The target is a HEPN domain-containing protein from unclassified Anaerolineae, possibly just one domain of it.

Target sequence: MINIEKHVAYWRDTATKDLQFAERLINRDQEIAYGLFFVHLSLEKAIKAHVCKQTKQIPPRIHNLLALAKLGEVGLSQEQRDYCTKMNLYNIEGRYPDMYFPQPSLEKAQEYLATAKEMITWLLNQL

Starting minibinder sequence: MLTEEEKKEIEKKQAELEAKIKAKIKEAFEKYAKGGSPPGLLIAIRVATDIIDEALEDEEFDNDEDRKDFLDDLREEFLELAFKIREKQ

A model of the two together, with the target as the first chain:
Amino acid sequence: MINIEKHVAYWRDTATKDLQFAERLINRDQEIAYGLFFVHLSLEKAIKAHVCKQTKQIPPRIHNLLALAKLGEVGLSQEQRDYCTKMNLYNIEGRYPDMYFPQPSLEKAQEYLATAKEMITWLLNQL
Amino acid sequence: MLTEEEKKEIEKKQAELEAKIKAKIKEAFEKYAKGGSPPGLLIAIRVATDIIDEALEDEEFDNDEDRKDFLDDLREEFLELAFKIREKQ
Repeated sequence: MINIEKHVAYWRDTATKDLQFAERLINRDQEIAYGLFFVHLSLEKAIKAHVCKQTKQIPPRIHNLLALAKLGEVGLSQEQRDYCTKMNLYNIEGRYPDMYFPQPSLEKAQEYLATAKEMITWLLNQL
Repeated sequence: MLTEEEKKEIEKKQAELEAKIKAKIKEAFEKYAKGGSPPGLLIAIRVATDIIDEALEDEEFDNDEDRKDFLDDLREEFLELAFKIREKQ
């Protein structure tokens, strides 16, 4: 039997670490592509914490934020769903490597980071 | 209550698993991050993250608090490697 509390803690803790790393990349280093990849990864892991808690299983290897939110029965607002749809663009997979390096402005990347911080806080407070 | 021999067997299994995970991650970096390009490095990071996350499925993670610590340390190590490679660009 897997230890649900330890697995949820794993996803929560690594989501938090990835978000902190994303903030450094965007705000200090102005590394927009790397930073937004970690923004998406942090959201993915925060939602996987909910999947783990809801299903009592290790989350599947899925990187689509909306698919994960459905599995975790996370009730996203339409605004949150629209945001996750945008952030899915910054996930990198082997099928479309060059297509996943969008270059929004630094200001836009900082807006995405701020929204991610709010959403991850909301997600983790519900665990 | 564990005997000394049982403790050694547990430690041996943990070391073998850690070595397998490290080897997979190093192989991914050699394959995808060798040139240091941003797309290649991000692919290596994604693959390494998936490898660590999959270890939770095949591991006795819940029965071994030290395993969680090893996975956390390994994650930190590969991220450190990734950004050393990036800095050389």

All structures and binding outcomes here come from computational prediction, not measurement.

## Variant 1

The first binder mutations were L42->Q + D62->E + D72->S. L42, in helix 2, lay against target Y34, F37, I92 and F101. Loop residue D62 hydrogen-bonded to target N3 and H7, while D72, in helix 3, grazed target K17. The variant ranked far worse than the starting baseline and had no reliable pose. A polar amide probably suits that hydrophobic patch poorly, though any of the mutations could have contributed.

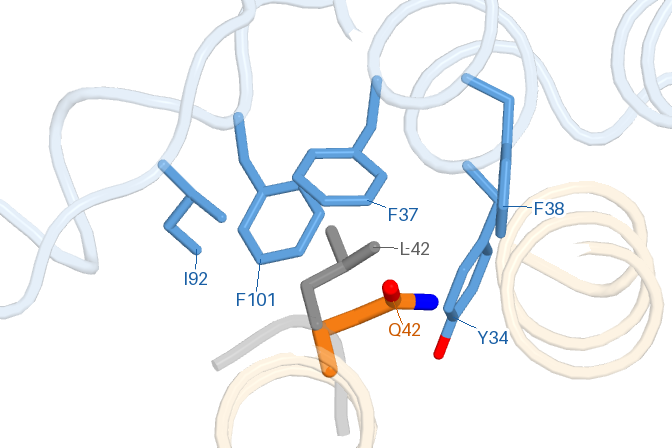
L42->Q overlaid on the baseline pose near target Y34, F37, I92 and F101, with the old side chain gray, the new one orange and target residues blue. Here and below, any dashes link polar atoms that lie close in one sampled model; the discussion ignores those that don't recur across predictions.

## Variant 2

In P38->M + R75->E, the helix 2 proline had only brushed target Y34 and F101. R75, in helix 3, rested on target T14, near the like charge of target K45. Computed binding fell sharply, leaving the placement uncertain. Glutamate might have eased that repulsion, but could have met another from nearby target D18.

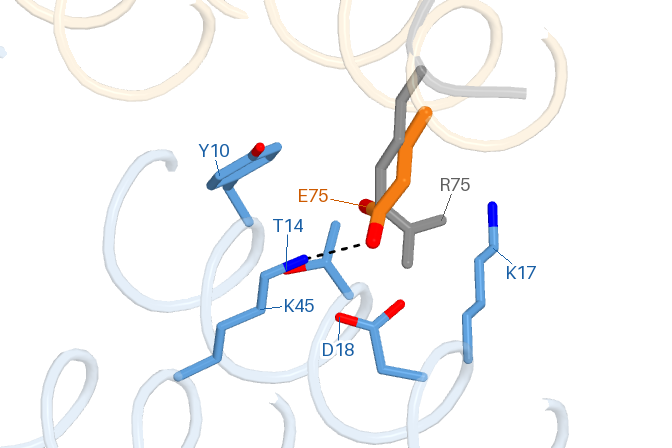
R75->E with target T14, K17, D18 and K45.

## Variant 3

P38->G + L79->T replaced the same proline and a helix 3 leucine that touched target F38. The variant was predicted to bind far more weakly, without a trustworthy pose. Glycine adds flexibility and threonine offers less nonpolar surface, so either could have loosened the fit.

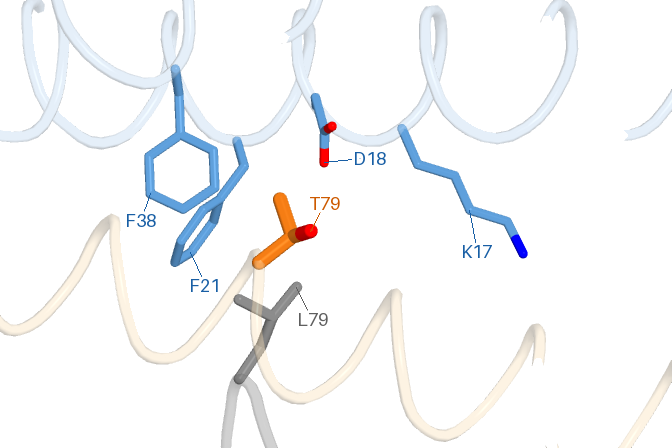
L79->T overlaid on the baseline pose near target F21 and F38.

## Variant 4

P38->F + D50->V paired an aromatic at the proline site with removal of a helix 2 aspartate lying against target R61. It ranked much worse, and no convincing complex emerged. Valine may have been a poor neighbor for the positive arginine, although the proline change could also explain the drop.

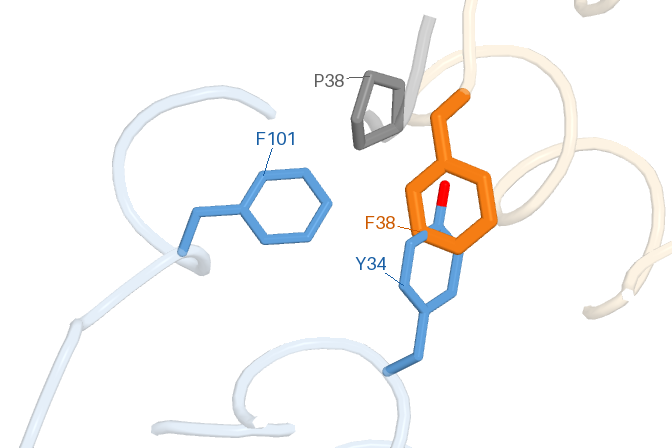
P38->F overlaid on the baseline pose near target Y34 and F101.

## Variant 5

Next came D53->T + D62->E + R75->S. D53, in helix 2, hydrogen-bonded to target Y10 and touched W11, while D62 held target N3 and H7, and R75 met target T14. Computed binding dropped steeply. With three contact sites altered and no dependable pose, the cause could not be isolated.

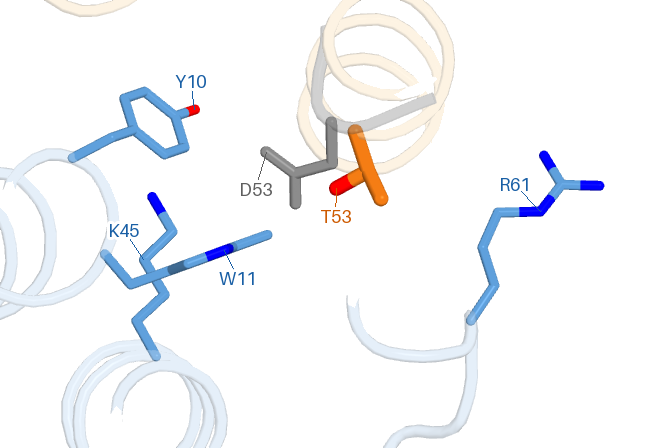
D53->T with target Y10, W11, K45 and R61.

## Variant 6

T3->S + P39->Y changed a loop threonine with no lasting target contact and a helix 2 proline touching target F101. This variant was predicted to bind more tightly and became the baseline. S3 stayed out of contact, whereas Y39 reached both target I92 and F101. The ring's wider nonpolar coverage was the likelier cause, though it was not tested alone.

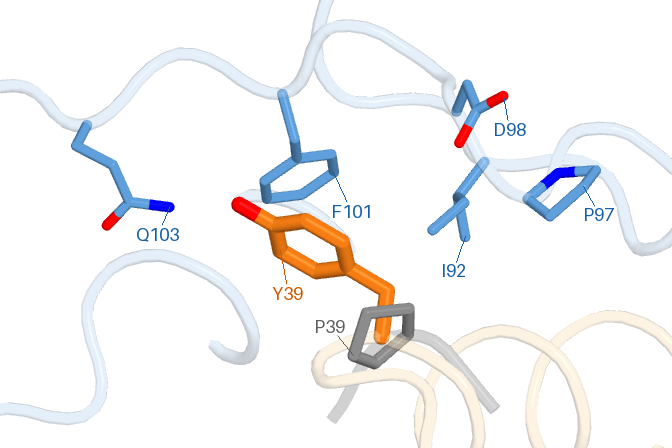
P39->Y with target I92, P97 and F101.

## Variant 7

F61->M + D62->N + E65->I altered the binder's loop and adjoining helix 3. F61 lay on target K6 and H7, D62 bonded to target N3 and H7, and E65 skimmed target K6. The result ranked far below the baseline and could not be placed reliably. Losing a ring and two negative charges may have weakened the hold on the target's N-terminal end.

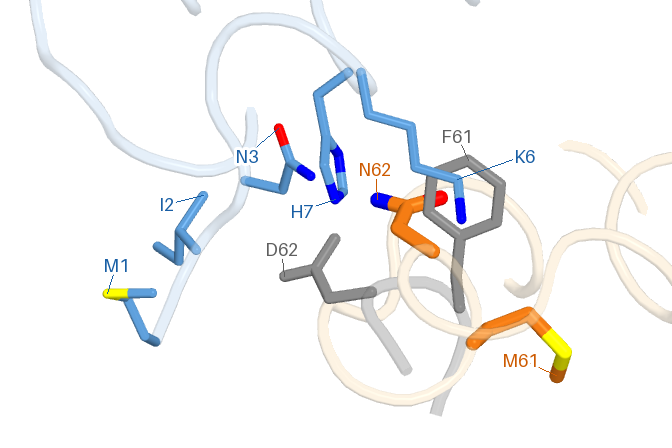
D62->N and F61->M overlaid on the baseline pose near target N3, K6 and H7.

## Variant 8

D50->A + F83->L shortened two side chains. D50 now only grazed target H63, while F83, in helix 3, covered target F21, L25 and Y34. Predicted binding was much worse, with no credible pose. As with valine earlier, removing the charge at binder position 50 may have mattered, but the contacts did not settle this.

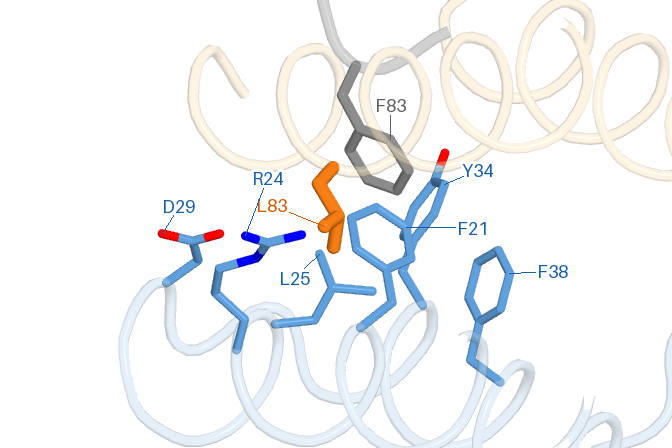
F83->L overlaid on the baseline pose near target F21, L25 and Y34.

## Variant 9

D53->F + L56->N replaced the hydrogen-bond partner of target Y10 and a loop leucine resting on that same tyrosine. Computed binding went down. F53 touched target Y10, W11 and K45, and N56 kept the Y10 contact while bonding to target H7. However, D53's hydrogen bond was gone, and binder F61 left target K6. Such losses apparently outweighed the gains.

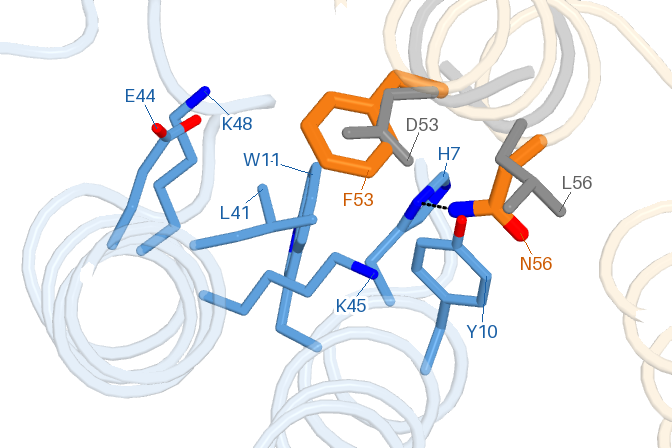
D53->F and L56->N with target H7, Y10, W11 and K45.

## Variant 10

In L42->N + E54->M + F83->W, the leucine had filled the patch around target F37 and I92. E54, in helix 2, formed a salt bridge with target R61, and F83 met target F21, L25 and Y34. The variant ranked far worse and lacked a settled pose. An amide at binder position 42 was again a plausible cause, as was removing the salt bridge.

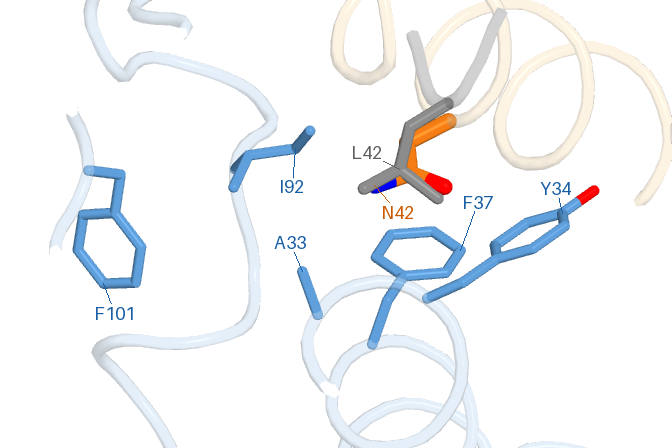
L42->N with target Y34, F37, I92 and F101.

## Variant 11

D50->E + D62->S lengthened the aspartate beside target H63 and shortened the one bonded to target N3 and H7. Predicted binding weakened greatly, and the pose was doubtful. Glutamate preserved the charge, so either side-chain length mattered at binder position 50 or serine could not replace D62.

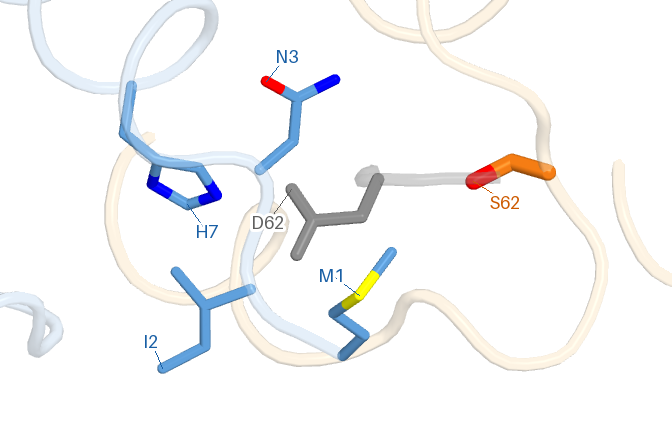
D62->S overlaid on the baseline pose near target I2, N3 and H7.

## Variant 12

F61->I + D62->V + R86->Q changed the loop pair contacting target N3, K6 and H7, plus a helix 3 arginine that salt-bridged target E31. It was predicted to bind far worse, with no reliable arrangement. Valine has no side-chain hydrogen bonds and glutamine has no charge, so both ends of the interface may have suffered.

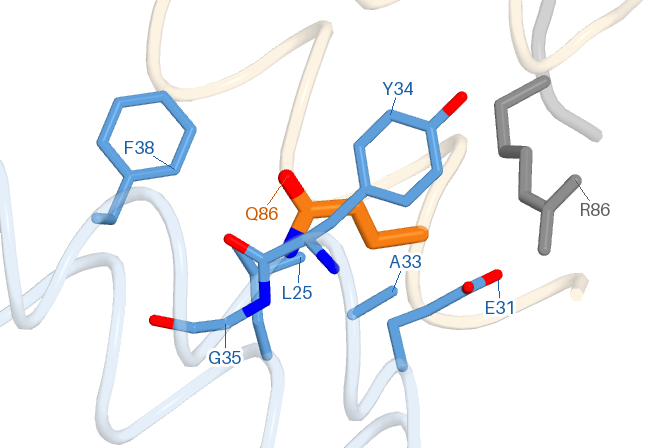
R86->Q overlaid on the baseline pose near target E31 and Y34.

## Variant 13

L41->M + F61->Y made conservative swaps at a helix 2 leucine touching target Y34 and the loop ring on target K6 and H7. Computed binding went down heavily, and the binder's position became uncertain. The contacts did not explain so large an effect.

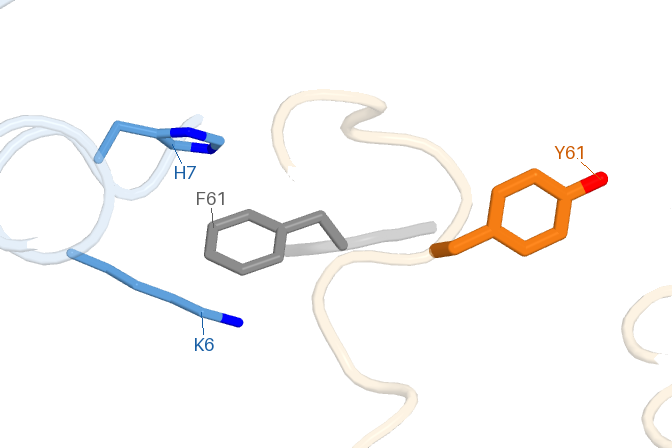
F61->Y with target K6 and H7.

## Variant 14

L56->V + L79->F replaced one leucine on target Y10 and another now touching target F21 and F38. The variant ranked worse. Both new residues kept those partners, and V56 added target H7, but binder Y39 lost target F101. The altered shapes may have nudged the binder out of its earlier fit.

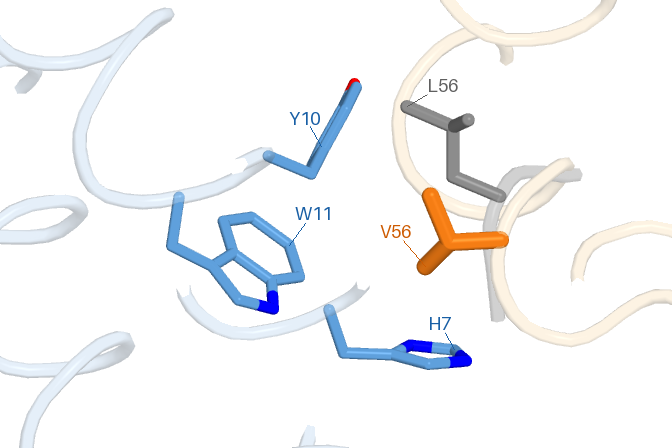
L56->V with target H7, Y10 and W11.

## Variant 15

T49->I + R75->T changed a helix 2 threonine on target L41 and the arginine that, in this baseline, salt-bridged target D18. Much weaker binding was predicted. I49 added target F37 to its contacts, but T75 made no stable contact. Losing the long, positive side chain probably cost more than the extra packing returned.

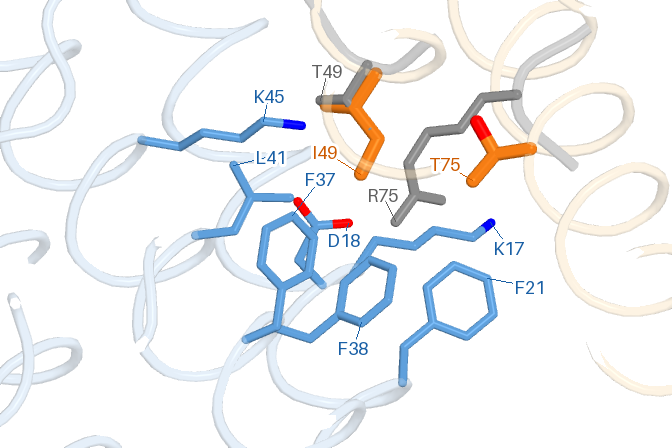
T49->I and R75->T with target D18, F37, L41 and K45.

## Variant 16

I43->K + F83->K put lysines in place of a helix 2 isoleucine on target I92 and the ring covering target F21, L25 and Y34. Computed binding went up, making this the baseline. K43 only brushed target I92, and K83 had no persistent partner. The pose shifted, bringing binder P38 against target Y34 and binder D50 against target R61, while other contacts were lost. The gain may have come from this reseating, and it suggested that F83 was dispensable.

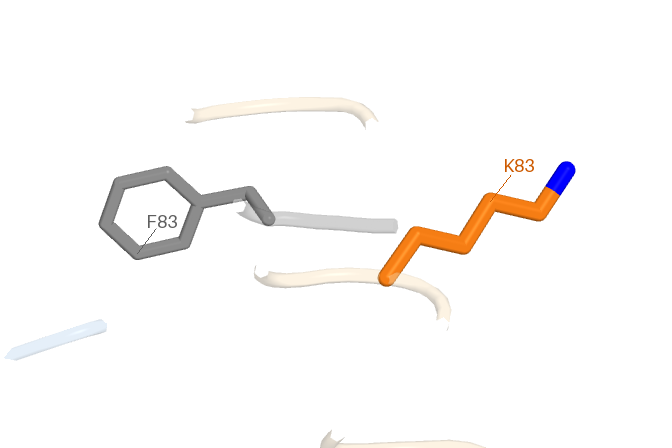
F83->K with the old binder overlaid on the new pose and no target residue near enough to draw.

## Variant 17

In I45->Q + D64->L + E80->K, the helix 2 isoleucine had touched target F37. In helix 3, D64 lay on target Y10 and E80 had no regular partner. The variant ranked better and became the baseline. Q45 met target F37 and F38, L64 spread across target K6, H7 and Y10, and K80 remained out of contact. Binder L41 also regained target Y34. Broader packing probably helped, but no single mutation could be credited.

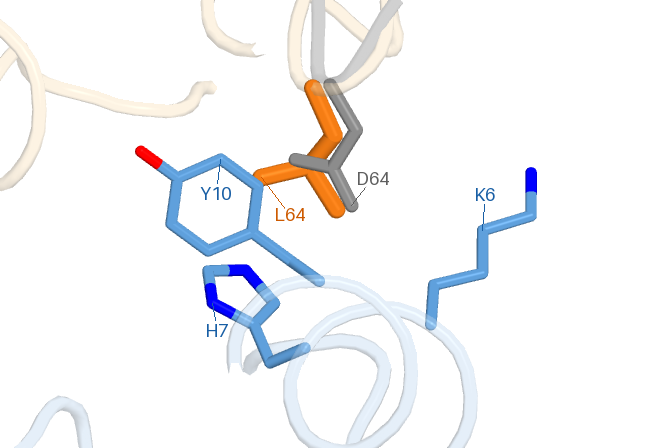
D64->L with target K6, H7 and Y10.

## What the predictions favor

Variant 17 was the best design, carrying T3->S + P39->Y + I43->K + I45->Q + D64->L + E80->K + F83->K. It ranked far above the start, with a confidently predicted interface.

Final sequence: MLSEEEKKEIEKKQAELEAKIKAKIKEAFEKYAKGGSPYGLLKAQRVATDIIDEALEDEEFDNLEDRKDFLDDLREEFLKLAKKIREKQ

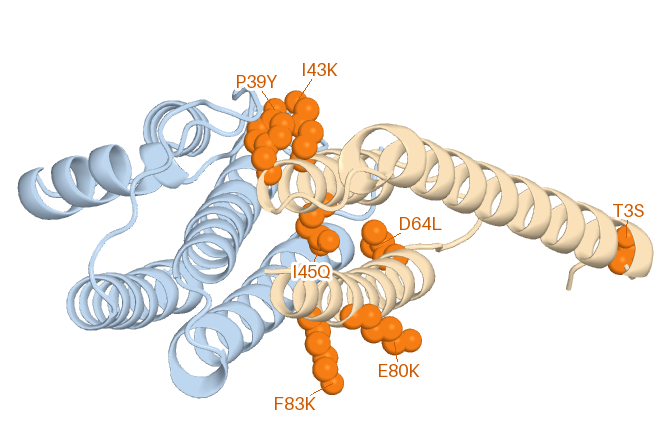
The final complex, with the target pale blue, the binder pale orange and side chains that differ from the start as orange spheres.

The predictions favored nonpolar coverage of two target regions. Around target F21, Y34, F37, I92 and P97, the binder supplied Y39, L42, F78 and L79. On target H7 and Y10, it supplied L64, with L71 also on Y10. Polar Q45 was accommodated beside target F37 and F38.

Complementary charges surrounded this packing. Positive binder residues R46, K68, R75 and R86 paired with target E44, D13, D18 and E31, respectively. Negative binder residues E54, D62 and D72 paired with target R61, K6 and K17. Binder D50 and D53 hydrogen-bonded to target H63 and Y10.

The predictions argued against amides at binder position 42 and against replacing binder P38, D50, D53, L56, F61, D62, R75 or L79, although these changes were only tested in combinations. Added hydrophobic contact was not enough by itself, and it ranked worse when an existing salt bridge or hydrogen bond was given up, as at binder R75 and D53.